User: The target is the bacterial putative oxidoreductase YgfF: MRKVTVVTGGGRGIGAAVALRLARAGHDVGIGYERARDAAEATARAVRDAGGAAVAVQADVSREEDVDALFATVAGELGPVTGLVNNAGVPGPRGPFTETPVADIRRVIDVNLTGTVLCARRAALVMATSRGGAGGAIVNISSGQATLGGGGDYVHYAASKAGVDALTVGLSRELAGDGIRVNSVQPGVVDTEIHATMGDPDRAWTMGRAVPLGRPADPAEIASAVAWLMSDEASYTTGAVLRVAGGR

The starting binder is a nanobody: EVQLVESGGGLVRAGGSLRLSCAASLRGYSSLNTIRGWFRQDPGKEREFVAAIDWSTDYTSYPDSVKGRFTISKDNARNAVYLQMNNLKPEDTAVYYCAVHVIIPDETSFRDYWGQGTQVTVSS

Computed backbone of the complex, before any changes:
């Protein structure tokens, strides 16, 4: 049976790299996006060029009805869902905690944490073996900021990603009996503009100079870790919070 | 929105020392979520990495050409980064630039901010 994986925030950056990497690993990919339709459709074409079936679906992951429609559309077009990568997220506004509008804090929590909860809940309902599903895997994209605290500007973002890691541990235990593994990945500094800055190695790598591996990650390097966790080669890995940050 | 002011350059004999300073104004950004460093450049050449520090973790990095001779350090009170350059050689002659990368999580960001540069000249 082919693996059918939903990737939220799959139109750009890490999400797009994950979608493509999963296509090369034999997945069909449902690509969730909120606003970046052209980017999501380009990712869907890249998945198809790599041999996978793909569909791009507009969804605000903070809305339960959008999450339900996303999973229904992917199941209808690609077949029963066997995987989820929760990558949708926003940093929110930068600034001192006491000056950040509460509505903006709520939005960050709603997208990053509530959206991860809603997608994971829907995935569990359709994948659980006790409910007639085939089991599968969930990977939540967290952040190294979950343990670094947001650097003083992004405390709300850091809180949301630490919440994602706690959710990961709890669901891994609860869903193990239903054949579902649940892990998170904490990326560090990732250069999502690597094509646009090709030809200036110092310019492309300045952001990663104080990373122990001496450079930022390529999104494909994050995608490789995600694809491993989604694969049968990670069959004994659940509840892991995996830092992929070059030592940061 | 980010302004960097370098100081401390000048003329020095081989074997001497200089301390470069870069004061940062990070309007709208926290000083904590930055990578800061020094680069140097001869006319007509690409910039060469010299030193960097992660403001959050205190991890420092140097190329082999300066390791053991140069030390980067931070001053939170002054929002400044320093480069202590010891045992200077004529080949260290260059314009030295301060650079700051502001980390914006979960976004595509490659923004580096650069100072105007300060000349270091090492005579033999």
């Amino acid at each position: 049976m082919r693996k059918v994986t939903v990737v939220t925030g799959g139109g750009r950056g890490i999400g797009a790299a994950v979608a493509l990497r999963l296509a090369r690993a034999g997945h069909d990919v449902g690509i969730g996006y909120e606003r970046a339709r052209d980017a999501a459709e380009a990712t869907a074409r890249a998945v198809r060029d790599a041999g996978g079936a793909a569909v791009a679906v507009q969804a605000d992951v903070s809305r339960e009805e959008d999450v339900d429609a996303l999973f229904a559309t992917v199941a209808g077009e690609l077949g029963p869902v066997t995987g989820l990568v929760n990558n949708a997220g926003v940093p929110g506004p930068r600034g001192p905690f006491t000056e950040t509008p509460v509505a903006d804090i709520r939005r960050v929590i709603d997208v990053n944490l509530t959206g991860t909860v809603l997608c994971a809940r829907r995935a569990a309902l359709v994948m659980a073996t006790s409910r007639g599903g085939a089991g599968g895997a969930i990977v939540n994209i967290s952040s190294g900021q979950a343990t670094l605290g947001g650097g003083g500007d992004y405390v709300h973002y850091a809180a949301s990603k630490a919440g994602v890691d706690a959710l990961t541990v709890g669901l891994s235990r609860e869903l193990a009996g239903d054949g579902i593994r649940v892990n998170s990945v904490q990326p560090g500094v990732v250069d999502t503009e690597i094509h646009a800055t090709m030809g200036d190695p110092d310019r492309a790598w300045t952001m990663g100079r104080a990373v122990p591996l001496g450079r930022p990650a390529d999104p494909a390097e994050i995608a490789s870790a995600v694809a491993w966790l989604m694969s049968d080669e990670a069959s004994y890995t659940t509840g892991a919070v995996l830092r992929v940050a070059g030592g940061r | 929105e980010v302004q960097l002011v370098e100081s401390g350059g000048g003329l020095v004999r081989a074997g001497g020392s200089l301390r470069l300073s870069c004061a940062a104004s990070l309007r709208g950004y926290s000083s904590l979520n930055t990578i800061r460093g020094w680069f140097r450049q001869d006319p007509g050449k690409e910039r060469e990495f010299v030193a960097a520090i992660d403001w959050s973790t205190d991890y420092t990095s140097y190329p082999d050409s300066v390791k053991g001779r140069f030390t980067i350090s931070k001053d939170n009170a002054r929002n400044a980064v320093y480069l202590q350059m010891n045992n200077l050689k004529p080949e260290d002659t260059a314009v030295y630039y301060c650079a700051v990368h502001v980390i914006i999580p979960d976004e595509t960001s490659f923004r580096d901010y650069w100072g105007q540069g300060t000349q270091v000249t090492v005579s033999s």

How does it sit?

Model: All structures and binding effects here are predicted, not measured. Numbering runs sequentially along each chain, without an antibody scheme.

The binder's three CDR loops meet a largely loop-built surface. CDR1 lies against target Arg94 and Gly151 to Asp153. CDR2 and nearby framework cover target Arg209 to Pro212, while CDR3 reaches target Tyr154, Tyr157 and Thr206.

Swaps are always in the binder, and the residues they contact are the target's. Each candidate is compared with the running best, initially this design.

User: What about Asn33Ile with Phe110Ile? Asn33 hydrogen-bonds to Gln145 and rests on Gly151; Phe110 grazes Met207.

Model: The candidate is a poorer predicted binder, with no reliable pose. Isoleucine's side chain cannot hydrogen-bond, which may contribute.

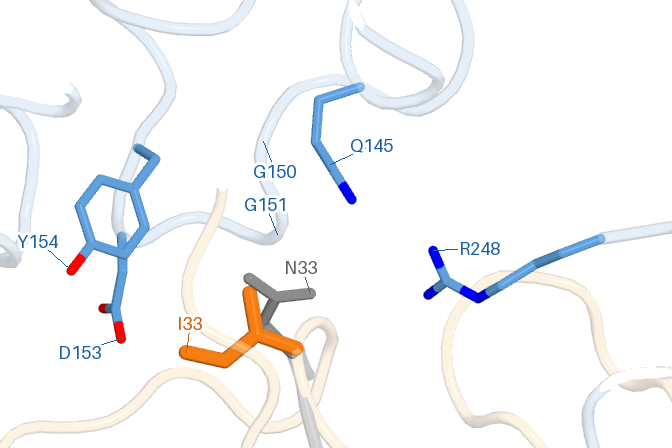
Asn33Ile near target Gln145 and Gly151, with the old side chain gray, the new orange and target residues blue. Throughout, dashed lines are the polar contacts of just the one model drawn; the text goes by what most predictions agree on, which may be fewer bonds.

User: And Ser56Leu with His101Gly? Ser56 in CDR2 brushes Arg248; His101 in CDR3 packs against Met207.

Model: Predicted affinity increases, making this the running best. Leu56 settles on Leu148 and Gly151, while Gly101 just reaches Thr206. Added hydrophobic packing and relief of crowding are both plausible causes.

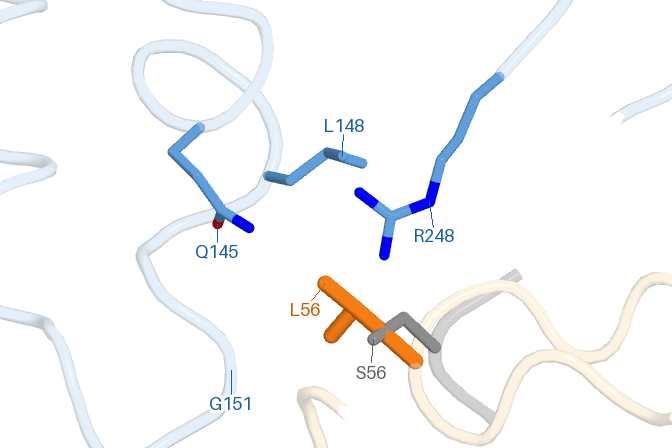
Ser56Leu beside target Leu148, Gly151 and Arg248.

User: Next are Tyr29Phe, Ser61His and Pro105Ile. Tyr29 now lies on Gly95 and Pro96, Ser61 bonds to Arg209's backbone, and Pro105 meets Tyr154 and Tyr157.

Model: Together they are computed to be unfavorable. Phe29 shifts to Arg94 and Ile105 adds Pro91, but His61 loses the hydrogen bond, perhaps outweighing that packing.

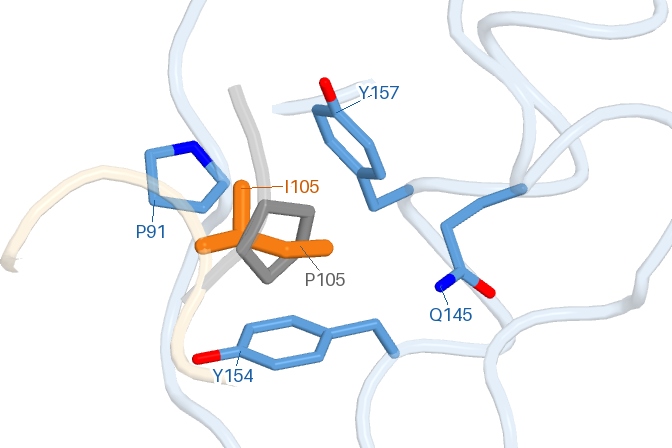
Pro105Ile among target Pro91, Tyr154 and Tyr157.

User: What of Gly101Asn, Pro105Gly and Asp106Ala, all in CDR3? Gly101 skims Thr206, Pro105 contacts both tyrosines, and Asp106 lies along Gly89 to Pro91, its backbone bonding to Tyr157.

Model: This candidate is inferior by the score. Asn101 and Gly105 make only glancing contacts, and Ala106 keeps just Pro91. The smaller residues probably leave the tyrosine patch underfilled.

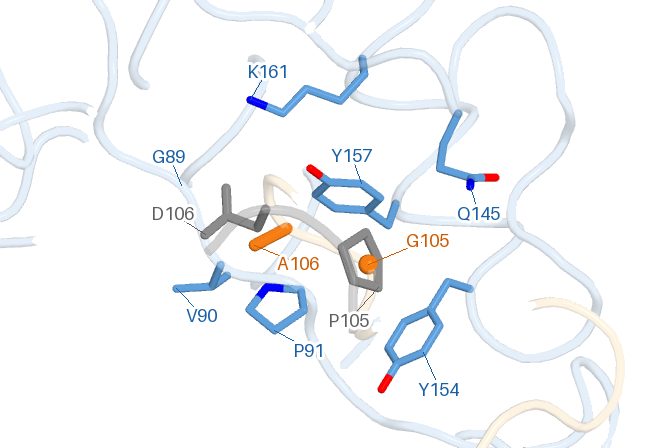
Asp106Ala and Pro105Gly near target Pro91, Tyr154 and Tyr157.

User: How about Glu107Asp with Thr108Tyr? Glu107 grazes Arg12 and Thr192; Thr108 packs against Val189 and hydrogen-bonds to Val190 and Thr192.

Model: Predicted affinity decreases. Asp107 hardly engages, while Tyr108 reaches Ile14 and bonds to Ser142 and Tyr157. However, binder Phe49 and Ala52 leave Arg209, so the large ring may displace the nanobody.

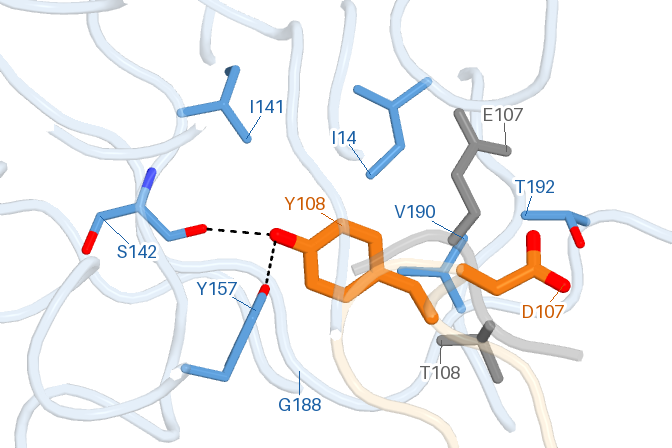
Thr108Tyr and Glu107Asp near target Ile14, Ser142, Tyr157 and Thr192.

User: And Asp54Glu with Ile104Leu? Asp54 in CDR2 forms a salt bridge with Arg248; Ile104 rests on Pro91.

Model: The pair is computed to be strongly unfavorable, and placement becomes uncertain. Glutamate keeps the charge, but its extra length may not suit the bridge.

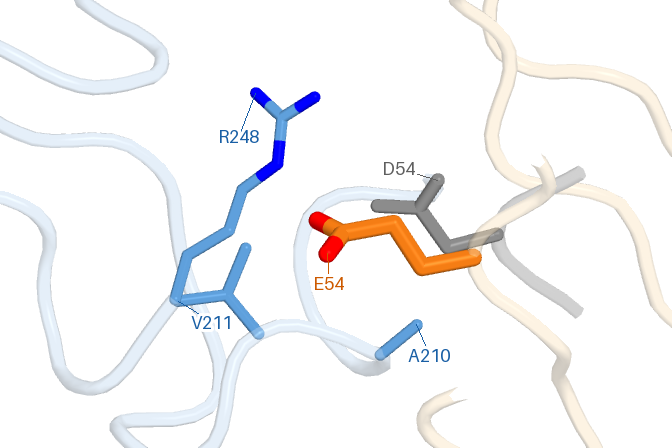
Asp54Glu beside target Ala210, Val211 and Arg248.

User: What do Tyr29His, Leu32Val and Leu56Asp do? Tyr29 covers Gly95 and Pro96, Leu32 bonds backbone to backbone with Gly151, and Leu56 covers Leu148 and Gly151.

Model: They give a poorer predicted binder. His29 bonds to Arg94, Val32 loses the backbone bond, and Asp56 trades its packing for a salt bridge with Arg248. Polar gains on an exposed surface may not repay those losses.

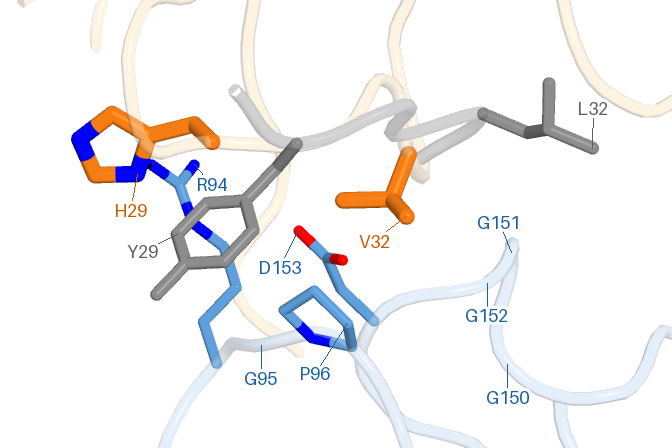
Tyr29His and Leu32Val near target Arg94 and Gly151.

User: Consider Tyr59Ser with Asp106Glu. Tyr59 in CDR2 lies over Ala210 and Pro212; Asp106 meets Gly89 to Pro91 and Tyr157.

Model: The result is inferior by the score. Ser59 bonds to Ala210's backbone and Glu106 gains a salt bridge with Lys161. Losing the aromatic ring's broad surface may cost more.

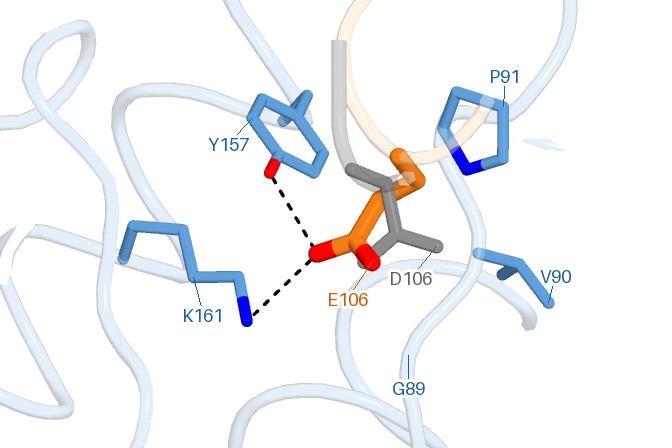
Asp106Glu near target Tyr157 and Lys161.

User: What about Tyr29Arg with Phe110Asp? Tyr29 contacts Gly95 and Pro96; Phe110 now contacts Ala204 and Met207.

Model: Predicted affinity is essentially unchanged, and the running best stays. Arg29 keeps Pro96, while Asp110 has no stable partner. Neither ring seems indispensable, though opposing effects could cancel.

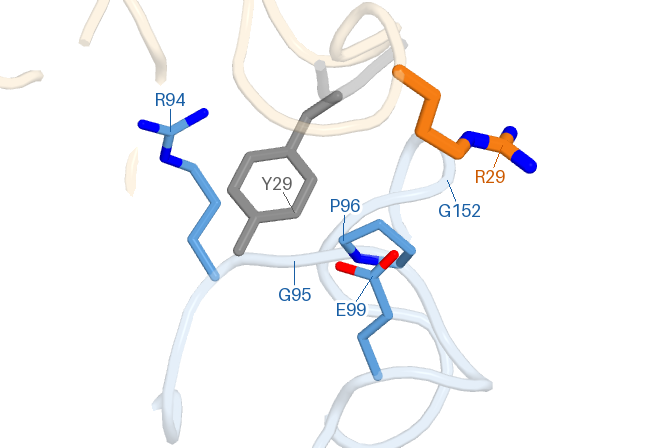
Tyr29Arg near target Gly95 and Pro96.

User: And Pro105Leu, Thr108Met and Asp112Trp? Pro105 meets the tyrosines, Thr108 bonds to Val190 and Thr192, and Asp112 in CDR3 bonds to Thr206's side chain and the Trp205 and Thr206 backbone.

Model: These are computed to be unfavorable. Leu105 retains both tyrosines, but Met108 only packs against Val190, and Trp112 keeps a single bond, to Thr206. The missing hydrogen bonds are a likely cost.

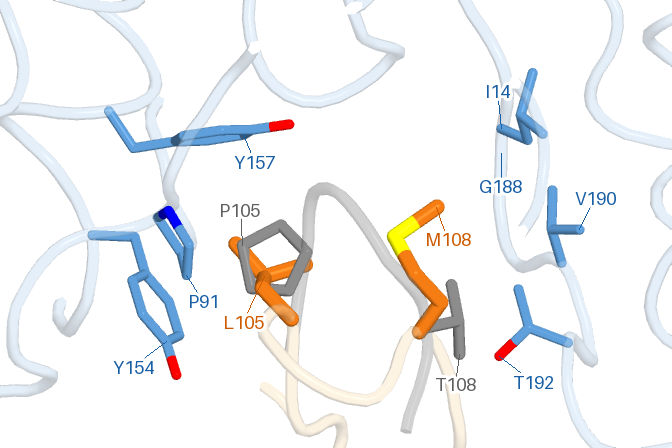
Thr108Met and Pro105Leu near target Tyr154, Tyr157 and Val190.

User: How do Tyr29Glu, Thr57Ile and Tyr59Pro fare? Tyr29 touches Gly95 and Pro96, Thr57 brushes Leu148 and Arg248, and Tyr59 covers Ala210 and Pro212.

Model: Predicted affinity decreases. Glu29 forms a salt bridge with Arg94 and Ile57 packs more closely, but Pro59 scarcely reaches Ala210. This again suggests that Tyr59's ring matters.

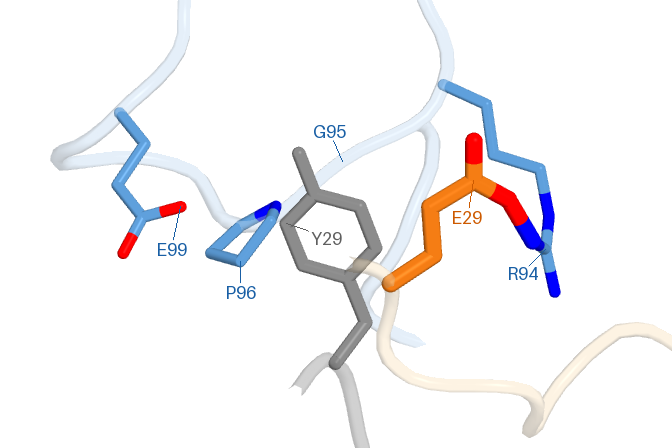
Tyr29Glu beside target Arg94, Gly95 and Pro96.

User: What of Leu32Ile, Leu56Val and Tyr59Lys? Leu32 bonds to Gly151, Leu56 rests on Leu148 and Gly151, and Tyr59 on Ala210 and Pro212.

Model: This is a much poorer predicted binder, lacking a dependable pose. Valine's shorter reach, or lysine's charge on a nonpolar patch, could contribute, but no swap is isolated.

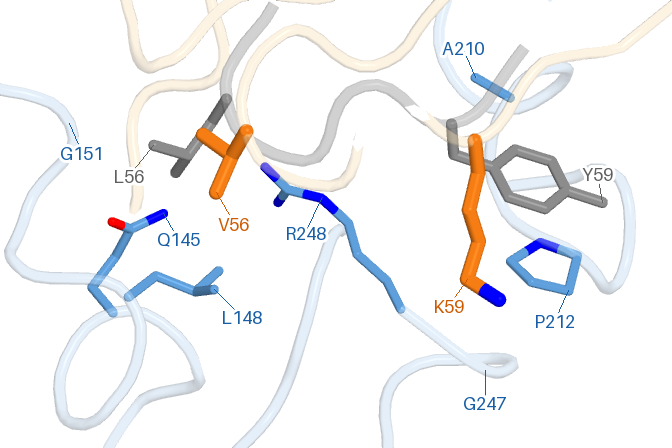
Leu56Val and Tyr59Lys near target Leu148, Ala210 and Pro212.

User: Next come Ser31Phe, Leu32Gly and Ile104Pro. In CDR1, Ser31 bonds to Asp153 and Leu32 to Gly151; Ile104 touches Pro91.

Model: The candidate is superior by the score and becomes the running best. Phe31 packs against Arg94 and bonds to Asp153 through its backbone. Gly32 keeps the Gly151 bond, while Pro104 has no lasting contact. Binder Ser30 gains bonds to Gly151 and Asp153, so glycine's flexibility may help CDR1 settle, though the credit cannot be divided.

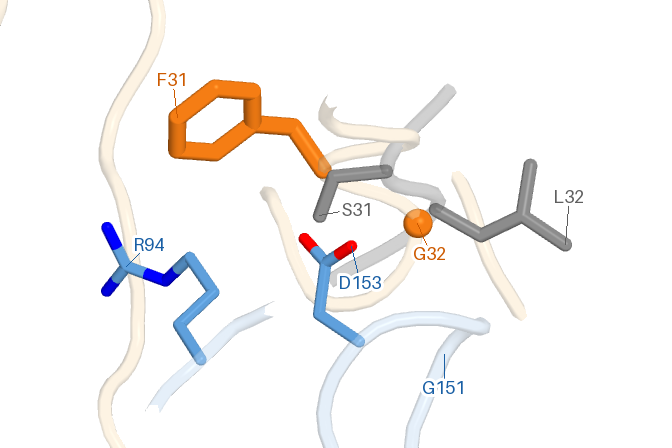
Ser31Phe and Leu32Gly beside target Arg94, Gly151 and Asp153.

User: And Tyr29Ile, Asp54Glu and Ala99Trp? Tyr29 now meets Arg94, Gly95 and Asp153, Asp54 pairs with Arg248, and Ala99 in CDR3 grazes Thr206.

Model: Predicted affinity decreases sharply, with no trustworthy pose. Asp54Glu is again a suspect, although tryptophan could also crowd the base of CDR3.

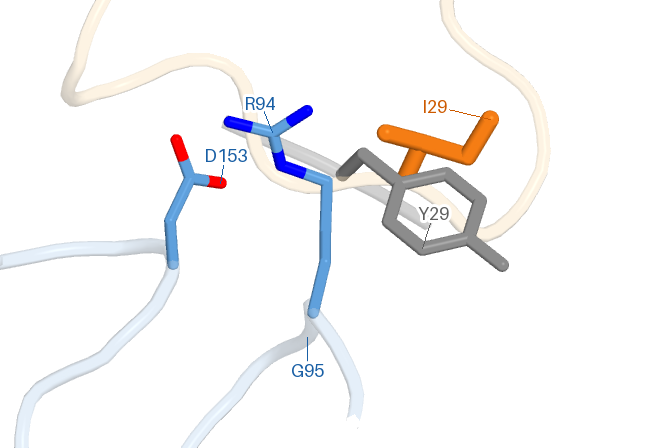
Tyr29Ile near target Arg94, Gly95 and Asp153.

User: What about Asp54Tyr with Asp112Tyr? Asp54 holds Arg248, and Asp112 bonds to Trp205 and Thr206.

Model: The pair is far inferior by the score, and its position is unresolved. Bulky neutral rings probably cannot replace the salt bridge and closely spaced hydrogen bonds.

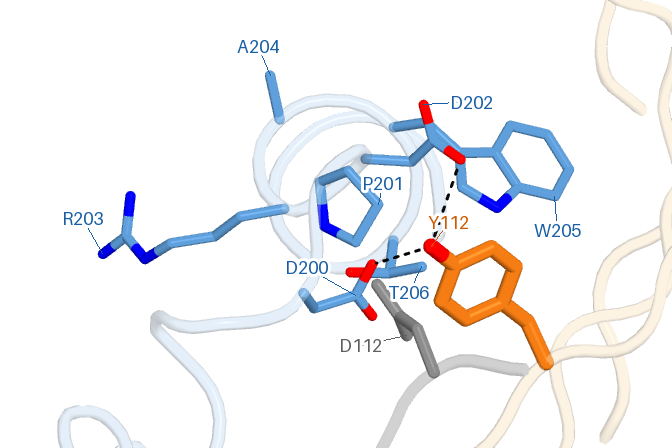
Asp112Tyr beside target Ala204, Trp205 and Thr206.

User: How about Gly101Lys with Asp112Asn? Gly101's backbone now bonds to Thr206, and Asp112 grips Ala204 to Thr206.

Model: They are computed to be highly unfavorable. Lys101 bonds to Trp205's backbone and Asn112 shifts to Asp202 and Trp205, both leaving Thr206. Added bulk or lost negative charge may disturb this loop's fit.

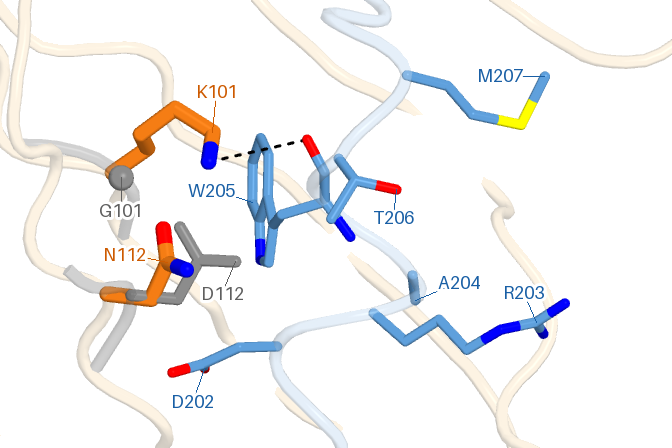
Asp112Asn and Gly101Lys near target Asp202, Trp205 and Thr206.

User: And Ile35Val with Glu107Asp? Ile35 in CDR1 packs against Gly208 and Ala210; Glu107's backbone bonds to Thr192.

Model: This is a better predicted binder and the new running best. Val35 rests on Thr206 and Ala210, while Asp107 has no persistent contact. Several hydrogen bonds disappear, so the contacts do not explain the gain.

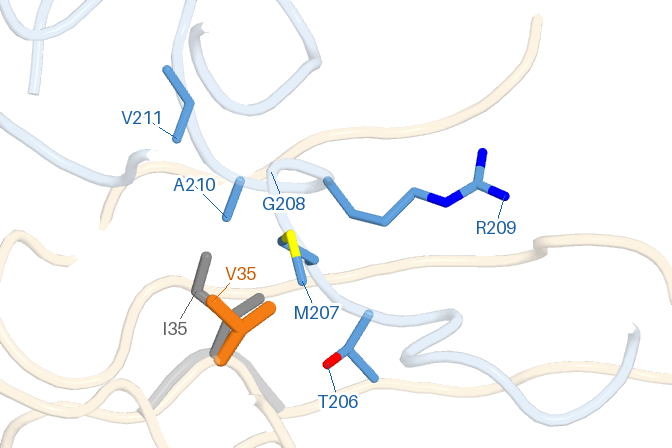
Ile35Val near target Thr206, Gly208 and Ala210.

User: Which design is best overall?

Model: That one, a far better predicted binder than the start, with a confidently modelled interface. It carries Ser31Phe, Leu32Gly, Ile35Val, Ser56Leu, His101Gly, Ile104Pro and Glu107Asp.

Its sequence is: EVQLVESGGGLVRAGGSLRLSCAASLRGYSFGNTVRGWFRQDPGKEREFVAAIDWLTDYTSYPDSVKGRFTISKDNARNAVYLQMNNLKPEDTAVYYCAVGVIPPDDTSFRDYWGQGTQVTVSS

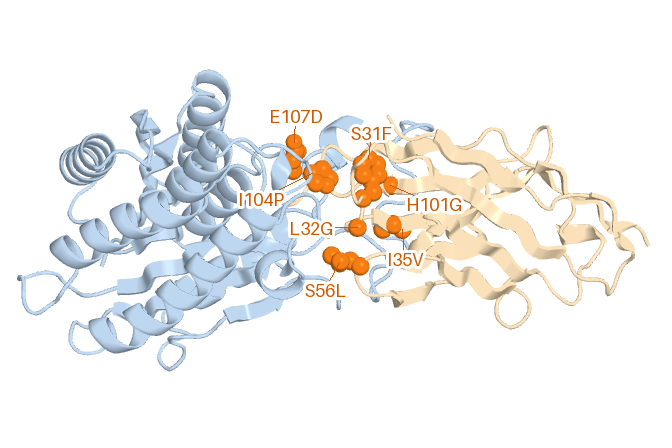
The final complex, with the target pale blue, the binder pale orange and changed side chains as orange spheres.

User: What does this target want from a binder?

Model: Since the swaps come in groups, single positions are inferences. The predictions favor short polar anchors: binder Asp54 against target Arg248, Asp112 against Trp205 and Thr206, Asn33 against Gln145, and Ser61 against Arg209's backbone.

Around these, they favor fitted nonpolar surfaces: binder Leu56 on target Leu148, Tyr59 on Ala210 to Pro212, Pro105 on Tyr154 and Tyr157, and Phe31 on Arg94. Small residues suit binder positions 32, 35 and 101, with CDR1's backbone bonding to target Gly151 and Asp153. Binder positions 29 and 110 appear more tolerant.

They argue against lengthening Asp54, replacing Asp112 or Tyr59, enlarging Gly101 or Thr108, and giving up packing for an extra salt bridge.